# Refining a helical minibinder against an HPt domain

The target was a histidine-containing phosphotransfer (HPt) domain-containing protein from Actibacterium.

Target sequence: MIDWNRIKELQGEVGTEAFAEVVELFLEEVEEGIGRLPRASSTASLQEELHFLKGSALNLGFRQFAQLCHEEEQAAATRGPAAVDRVALTDCYQRSKETFSARLARLGAAA

Starting binder, 65 residues: SLRRLFLRTQAALTLMEGRQLRDAIAEAGGDEELAERERRRIAAEYERLFRRLVRRFRRAARRAQ

The site was mostly helical and rich in glutamates, including target Glu13, Glu21, Glu28, Glu29 and Glu32. Among these acids lay the nonpolar Leu10, Val14, Val22, Leu25, Phe26 and Phe52, and the polar His51, Ser56 and Asn59. The binder met this surface with two helices.

All structures and binding outcomes here were computed, not measured. Each trial mutated the best design so far, called the template, and was compared with it. Mutations always refer to the binder.

## Trial 1: L53S

Computed against the starting design, L53S was positive for binding. In helix 2, both leucine and serine rested against target Leu25, while binder Leu5 lost its contact with target Glu21. These contacts did not explain the gain. L53S entered the template.

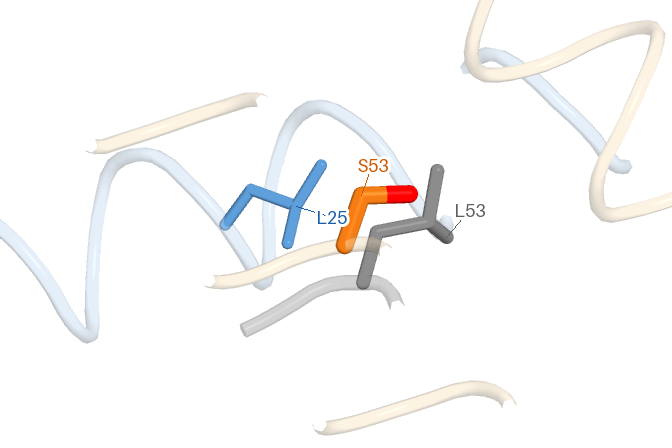
L53S beside target Leu25, with the old side chain in gray, the new one in orange and the target's residues in blue. These views use one predicted model apiece and draw its polar contacts as dashes; some don't hold up in repeat predictions, and the text doesn't count them.

## Trial 2: T9W/Q20Y

Against the target, T9W/Q20Y made for a far worse predicted binder. In helix 1, Thr9 had lain against target Glu21, and Gln20 had hydrogen-bonded to target Asn59. The variant could not be placed reliably. Aromatic bulk may have crowded the interface, but the two mutations' effects were not separated here.

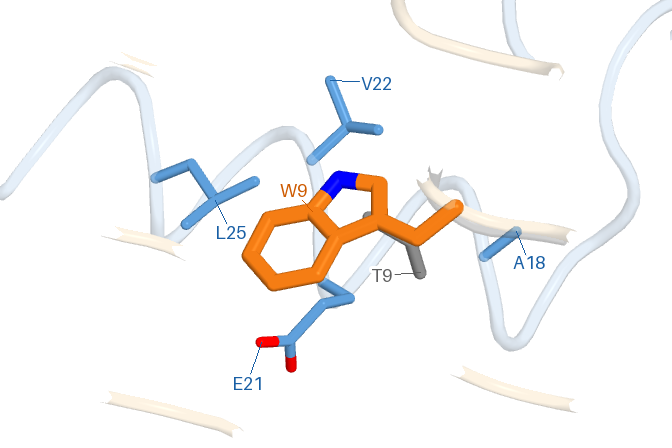
T9W laid onto the template's pose, near target Ala18, Glu21, Val22 and Leu25.

## Trial 3: R48L/R56H

The R48L/R56H variant looked like a far worse binder than the template in the prediction, with no dependable binding arrangement. In helix 2, Arg48 had formed a salt bridge with target Glu29, and Arg56 with target Glu21 and Glu28. Removing two positive charges from opposite this acidic stretch probably cost electrostatic attraction.

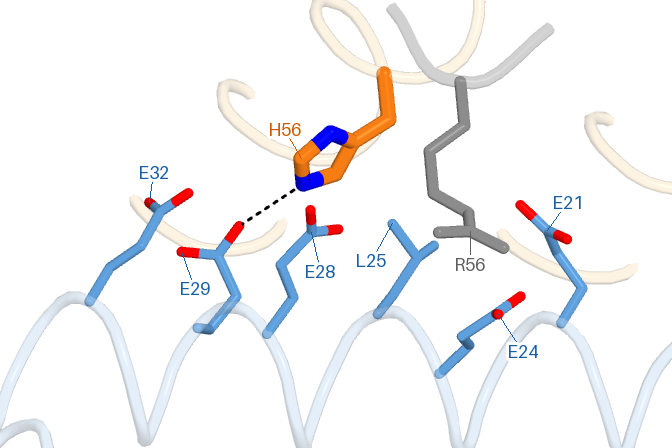
R56H among target Glu21, Glu24, Leu25 and Glu28.

## Trial 4: R8A

Compared with the template, R8A was computed to be negative for binding. Arg8 in helix 1 had only grazed the target around Glu17 and Ala18, and alanine just brushed Ala18. Binder Arg19 also lost its proximity to the like-charged target Arg6. Neither change clearly accounted for the decline.

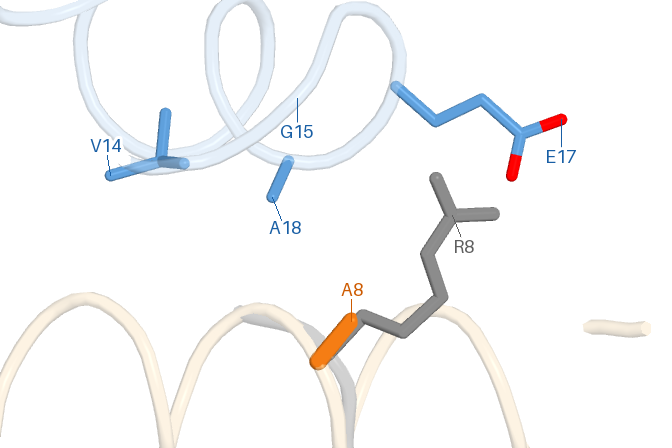
R8A near target Val14, Gly15, Glu17 and Ala18.

## Trial 5: M16F/E45D

M16F/E45D was predicted to make a much poorer binder, and its position on the target was uncertain. Met16 in helix 1 had nestled against target Leu10, Val22 and Phe26, while Glu45 in helix 2 had hydrogen-bonded to target Ser56 and Asn59. A rigid ring might not fit where methionine could bend, the shorter aspartate might not reach its partners, or both.

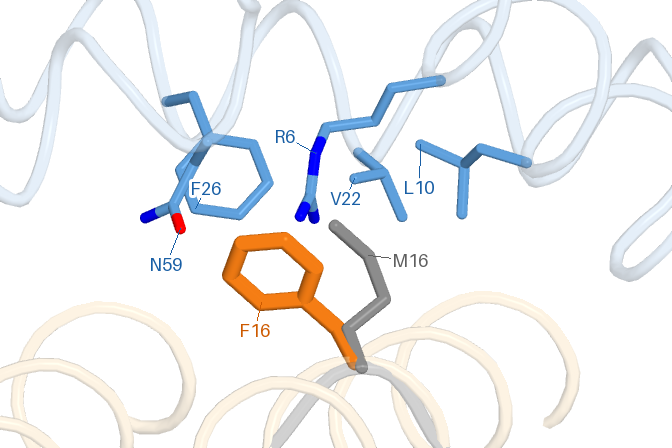
M16F overlaid on the template's pose, with target Leu10, Val22 and Phe26.

## Trial 6: Q20Y

In the model, Q20Y alone looked like a worse binder than the template. Tyrosine lay against target Asn59 and hydrogen-bonded to its backbone, but binder Glu45 lost its own bond to Asn59, and binder Tyr46 left target Phe26. The ring seemed to make its contact at the expense of others. The larger loss in trial 2 suggested that T9W had added harm there.

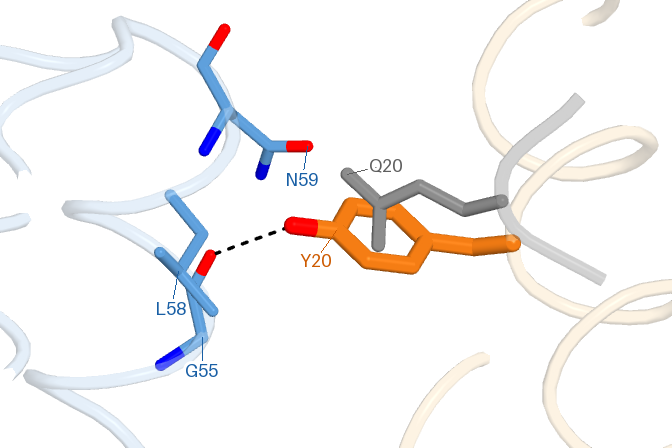
Q20Y beside target Gly55, Leu58 and Asn59.

## Trial 7: A12R

The computed outcome of A12R was strongly negative for binding. Ala12 in helix 1 had set its methyl group against target Val14, and with arginine no trustworthy complex emerged. This nonpolar spot probably had little room for a long, charged side chain, however acidic the wider surface.

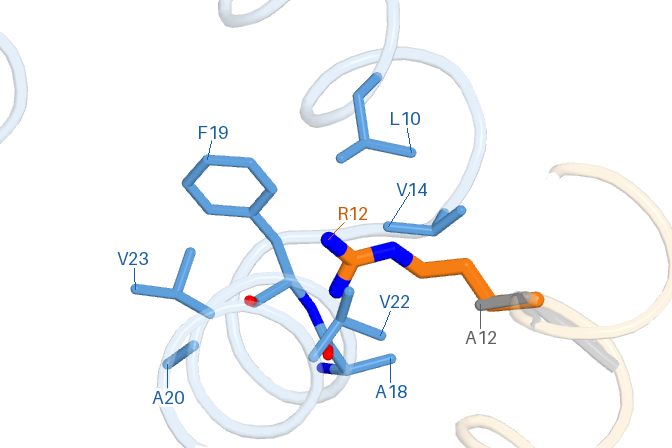
A12R laid onto the template's pose, near target Leu10, Val14, Ala18 and Val22.

## Trial 8: L15M/A44I

Against the target, L15M/A44I made for a better predicted binder. Met15 in helix 1 kept leucine's contact with target Glu13. In helix 2, Ala44 had lacked a steady partner, whereas isoleucine reached target Phe52. Elsewhere, the binder gained contacts with target Gly55 and Glu21 and lost others with Val22 and Phe26. Covering the Phe52 ring was a plausible benefit, though neither mutation was tested alone. Both were carried forward.

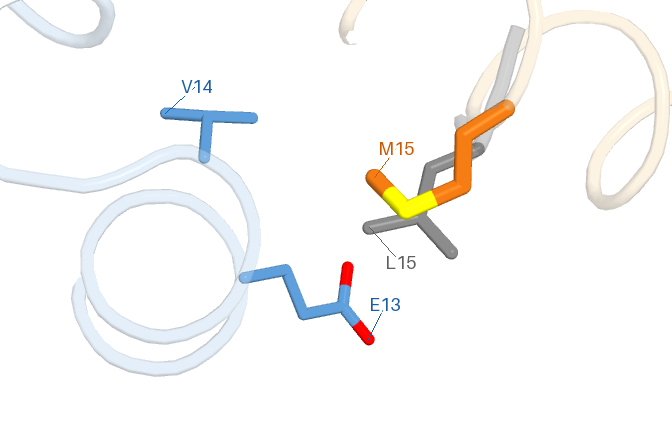
L15M beside target Glu13 and Val14.

## Trial 9: R8T

The modelled R8T variant looked like neither a better nor a worse binder than the template. Binder Arg8 now formed a salt bridge with Glu17 in a target loop, which threonine merely skimmed. That bridge therefore appeared dispensable, although Arg8 stayed in the template.

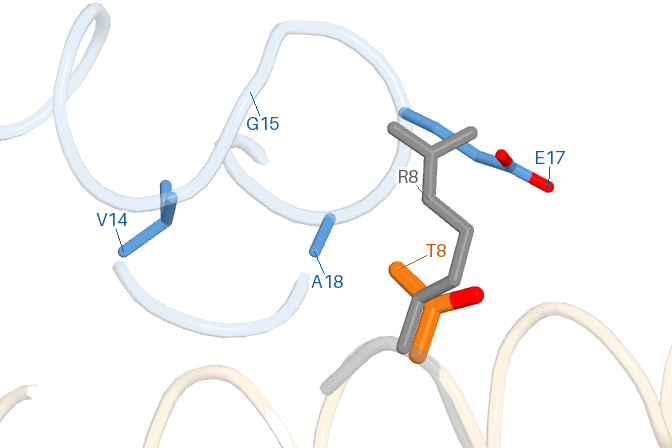
R8T near target Glu17 and Ala18.

## Trial 10: R52H/S53L

Computed against the template, R52H/S53L was negative for binding. Arg52 in helix 2 had stretched over target Leu25 and Glu28 and formed salt bridges with Glu29 and Glu32. The shorter, mostly neutral histidine replaced those bridges with hydrogen bonds and no longer touched Leu25 or Glu28. S53L kept its Leu25 contact but reversed trial 1, so both mutations may have contributed.

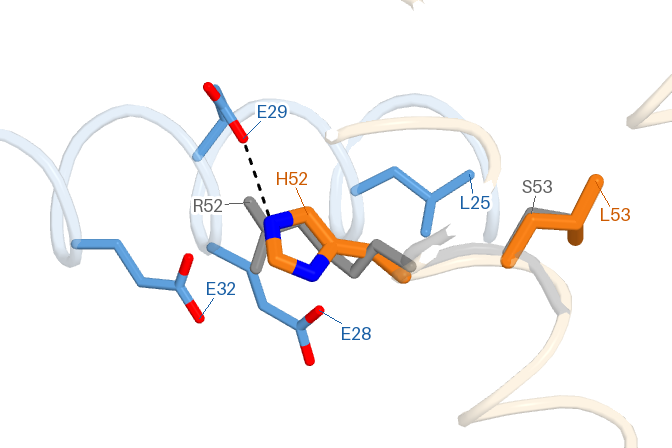
R52H/S53L opposite target Leu25, Glu28, Glu29 and Glu32.

## Trial 11: L13V/R52M

L13V/R52M made for a far worse binder in the prediction, which found no reliable placement. Leu13 in helix 1 had touched target Leu25, and valine may have been too short to do so. Methionine could mimic the nonpolar stem of binder Arg52, but not its salt bridges to target Glu29 and Glu32. Either change could have been responsible.

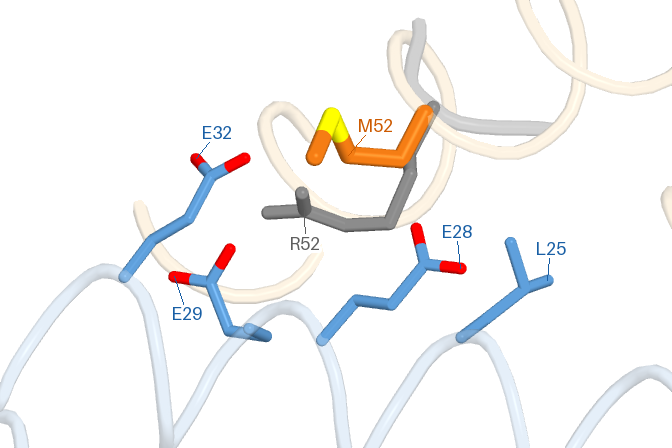
R52M overlaid on the template's pose, with target Leu25, Glu28, Glu29 and Glu32.

## Trial 12: R41F

The R41F variant looked like a better binder than the template in the model. Arg41 in helix 2 had lain against target His51, Phe52 and Gly55. Phenylalanine kept the first two contacts and exchanged Gly55 for Glu48. Binder Met16 regained target Val22, while binder Arg37 and Glu45 lost target His51 and Asn59, respectively. An aromatic side chain likely suited the two target rings better than a flexible, charged one. R41F joined the template.

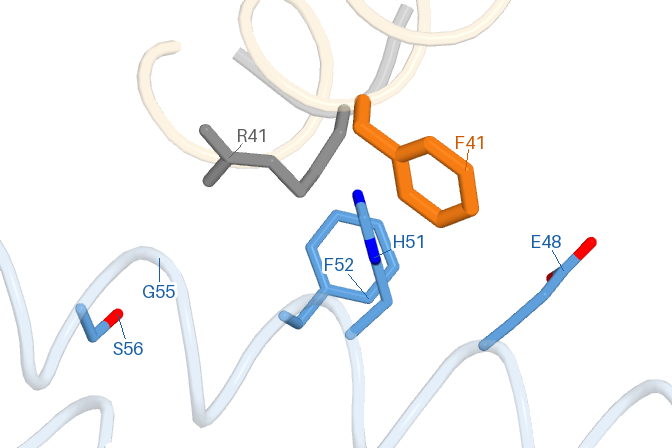
R41F with target Glu48, His51, Phe52 and Gly55.

## Trial 13: R8Q/I44V

Relative to the template, R8Q/I44V was computed to be strongly negative for binding. Binder Gln8 lacked the salt bridge to target Glu17, and binder Val44, one carbon smaller than isoleucine, lost steady contact with target Phe52. Because R8T had shed the same bridge harmlessly, suspicion fell on I44V, though the decline with R8A meant that position 8 could not be excluded.

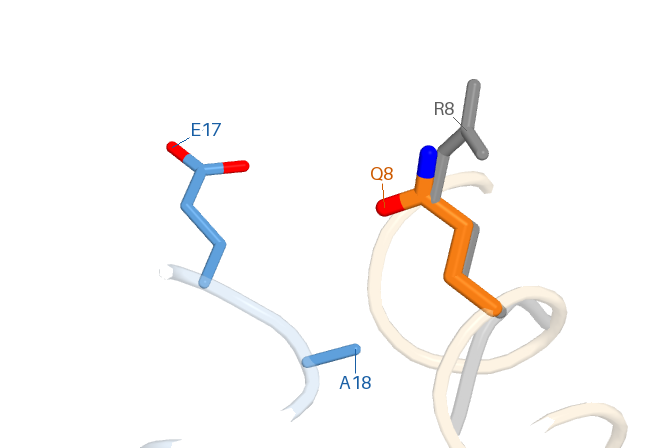
R8Q near target Glu17 and Ala18.

## Trial 14: L13Y

Against the target, L13Y made for a much weaker predicted binder. Tyrosine kept leucine's contact with target Leu25 and added Val22. However, binder Thr9 left target Glu21, binder Ile44 left target Phe52, and binder Arg48 lost its salt bridge to target Glu29. The larger ring may have shifted both helices, trading one local gain for wider losses.

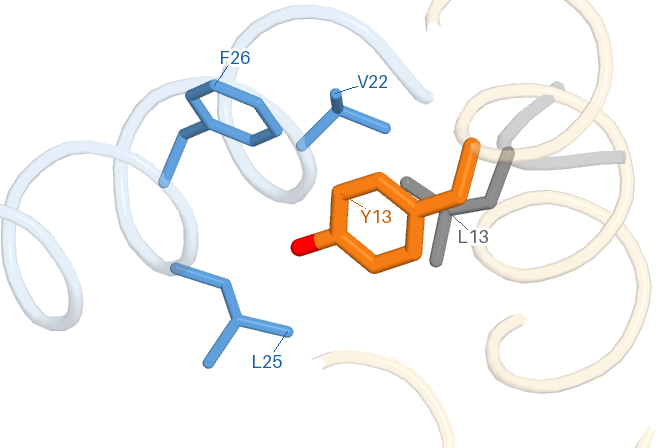
L13Y beside target Val22, Leu25 and Phe26.

## Trial 15: M16W

As modelled, M16W looked like a far worse binder than the template and had no convincing position on the target. Tryptophan was probably too large and rigid for the patch that methionine had occupied against target Leu10, Val22 and Phe26. This agreed with trial 5, now without a second mutation to cloud the reading.

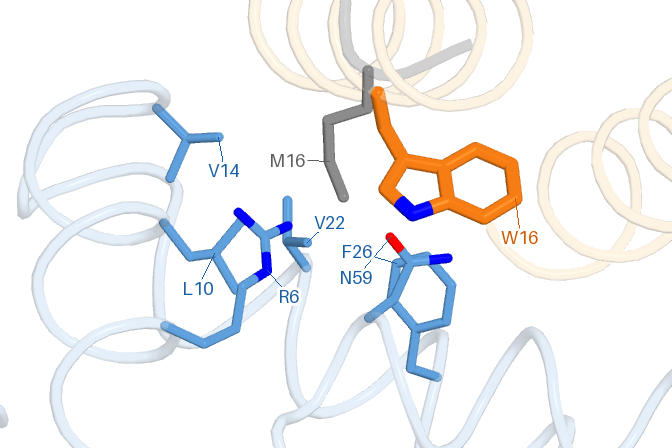
M16W laid onto the template's pose, among target Leu10, Val14, Val22 and Phe26.

## Trial 16: E38M

The computed effect of E38M was sharply negative for binding, leaving the complex poorly defined. Glu38 in helix 2 had hydrogen-bonded to target His51. Methionine offered similar length but no carboxylate, suggesting that polar chemistry at this position helped to seat the helix.

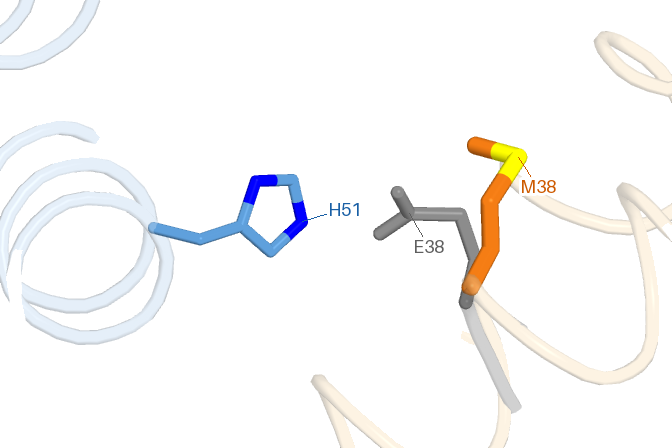
E38M overlaid on the template's pose, beside target His51.

## Trial 17: M15I/F41R

M15I/F41R was predicted to make a worse binder. Binder Ile15 only grazed target Glu13, where methionine had packed. Binder Arg41 returned to target Gly55 and gave up Glu48. Binder Glu45 recovered its bond to target Asn59, but binder Met16 lost target Val22. Undoing trial 12 probably contributed, while the share of M15I remained unknown.

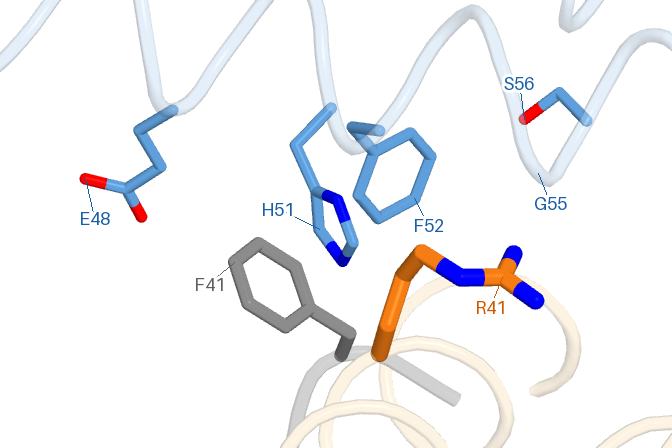
F41R with target Glu48, His51, Phe52 and Gly55.

## The resulting design

The best design was the template from trial 12, carrying L15M/R41F/A44I/L53S. It was predicted to bind far better than the start, with a confidently modelled interface.

Final binder: SLRRLFLRTQAALTMMEGRQLRDAIAEAGGDEELAERERRFIAIEYERLFRRSVRRFRRAARRAQ

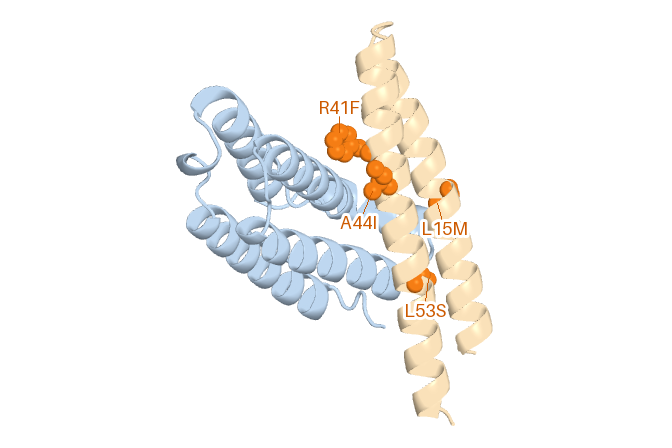
The whole final complex, with the target in pale blue, the binder in pale orange and the side chains changed by L15M/R41F/A44I/L53S as orange spheres.

## What this target wants from a binder

On helix 2, the predictions favored nonpolar cover for target His51 and Phe52, with phenylalanine at binder position 41 and, less certainly, isoleucine at 44. They also favored keeping binder Glu38 as a partner for target His51. Paired mutations suggested retaining binder Glu45 against target Ser56, and arginines at 48, 52 and 56 opposite target Glu21, Glu28, Glu29 and Glu32. Serine was preferred to leucine at binder position 53, for no evident reason.

On helix 1, the predictions favored modest or flexible side chains against the target's nonpolar patch: alanine at 12, leucine at 13 and methionine at 16. Glutamine suited position 20, facing target Asn59. Methionine at 15 was never assessed alone, and position 8 tolerated threonine but fared worse with alanine.

The changes to avoid, by these predictions, were bulky replacements at binder positions 12, 13, 16, 20 and probably 9, along with loss of the charged side chains that paired with target His51 and the glutamates around Leu25.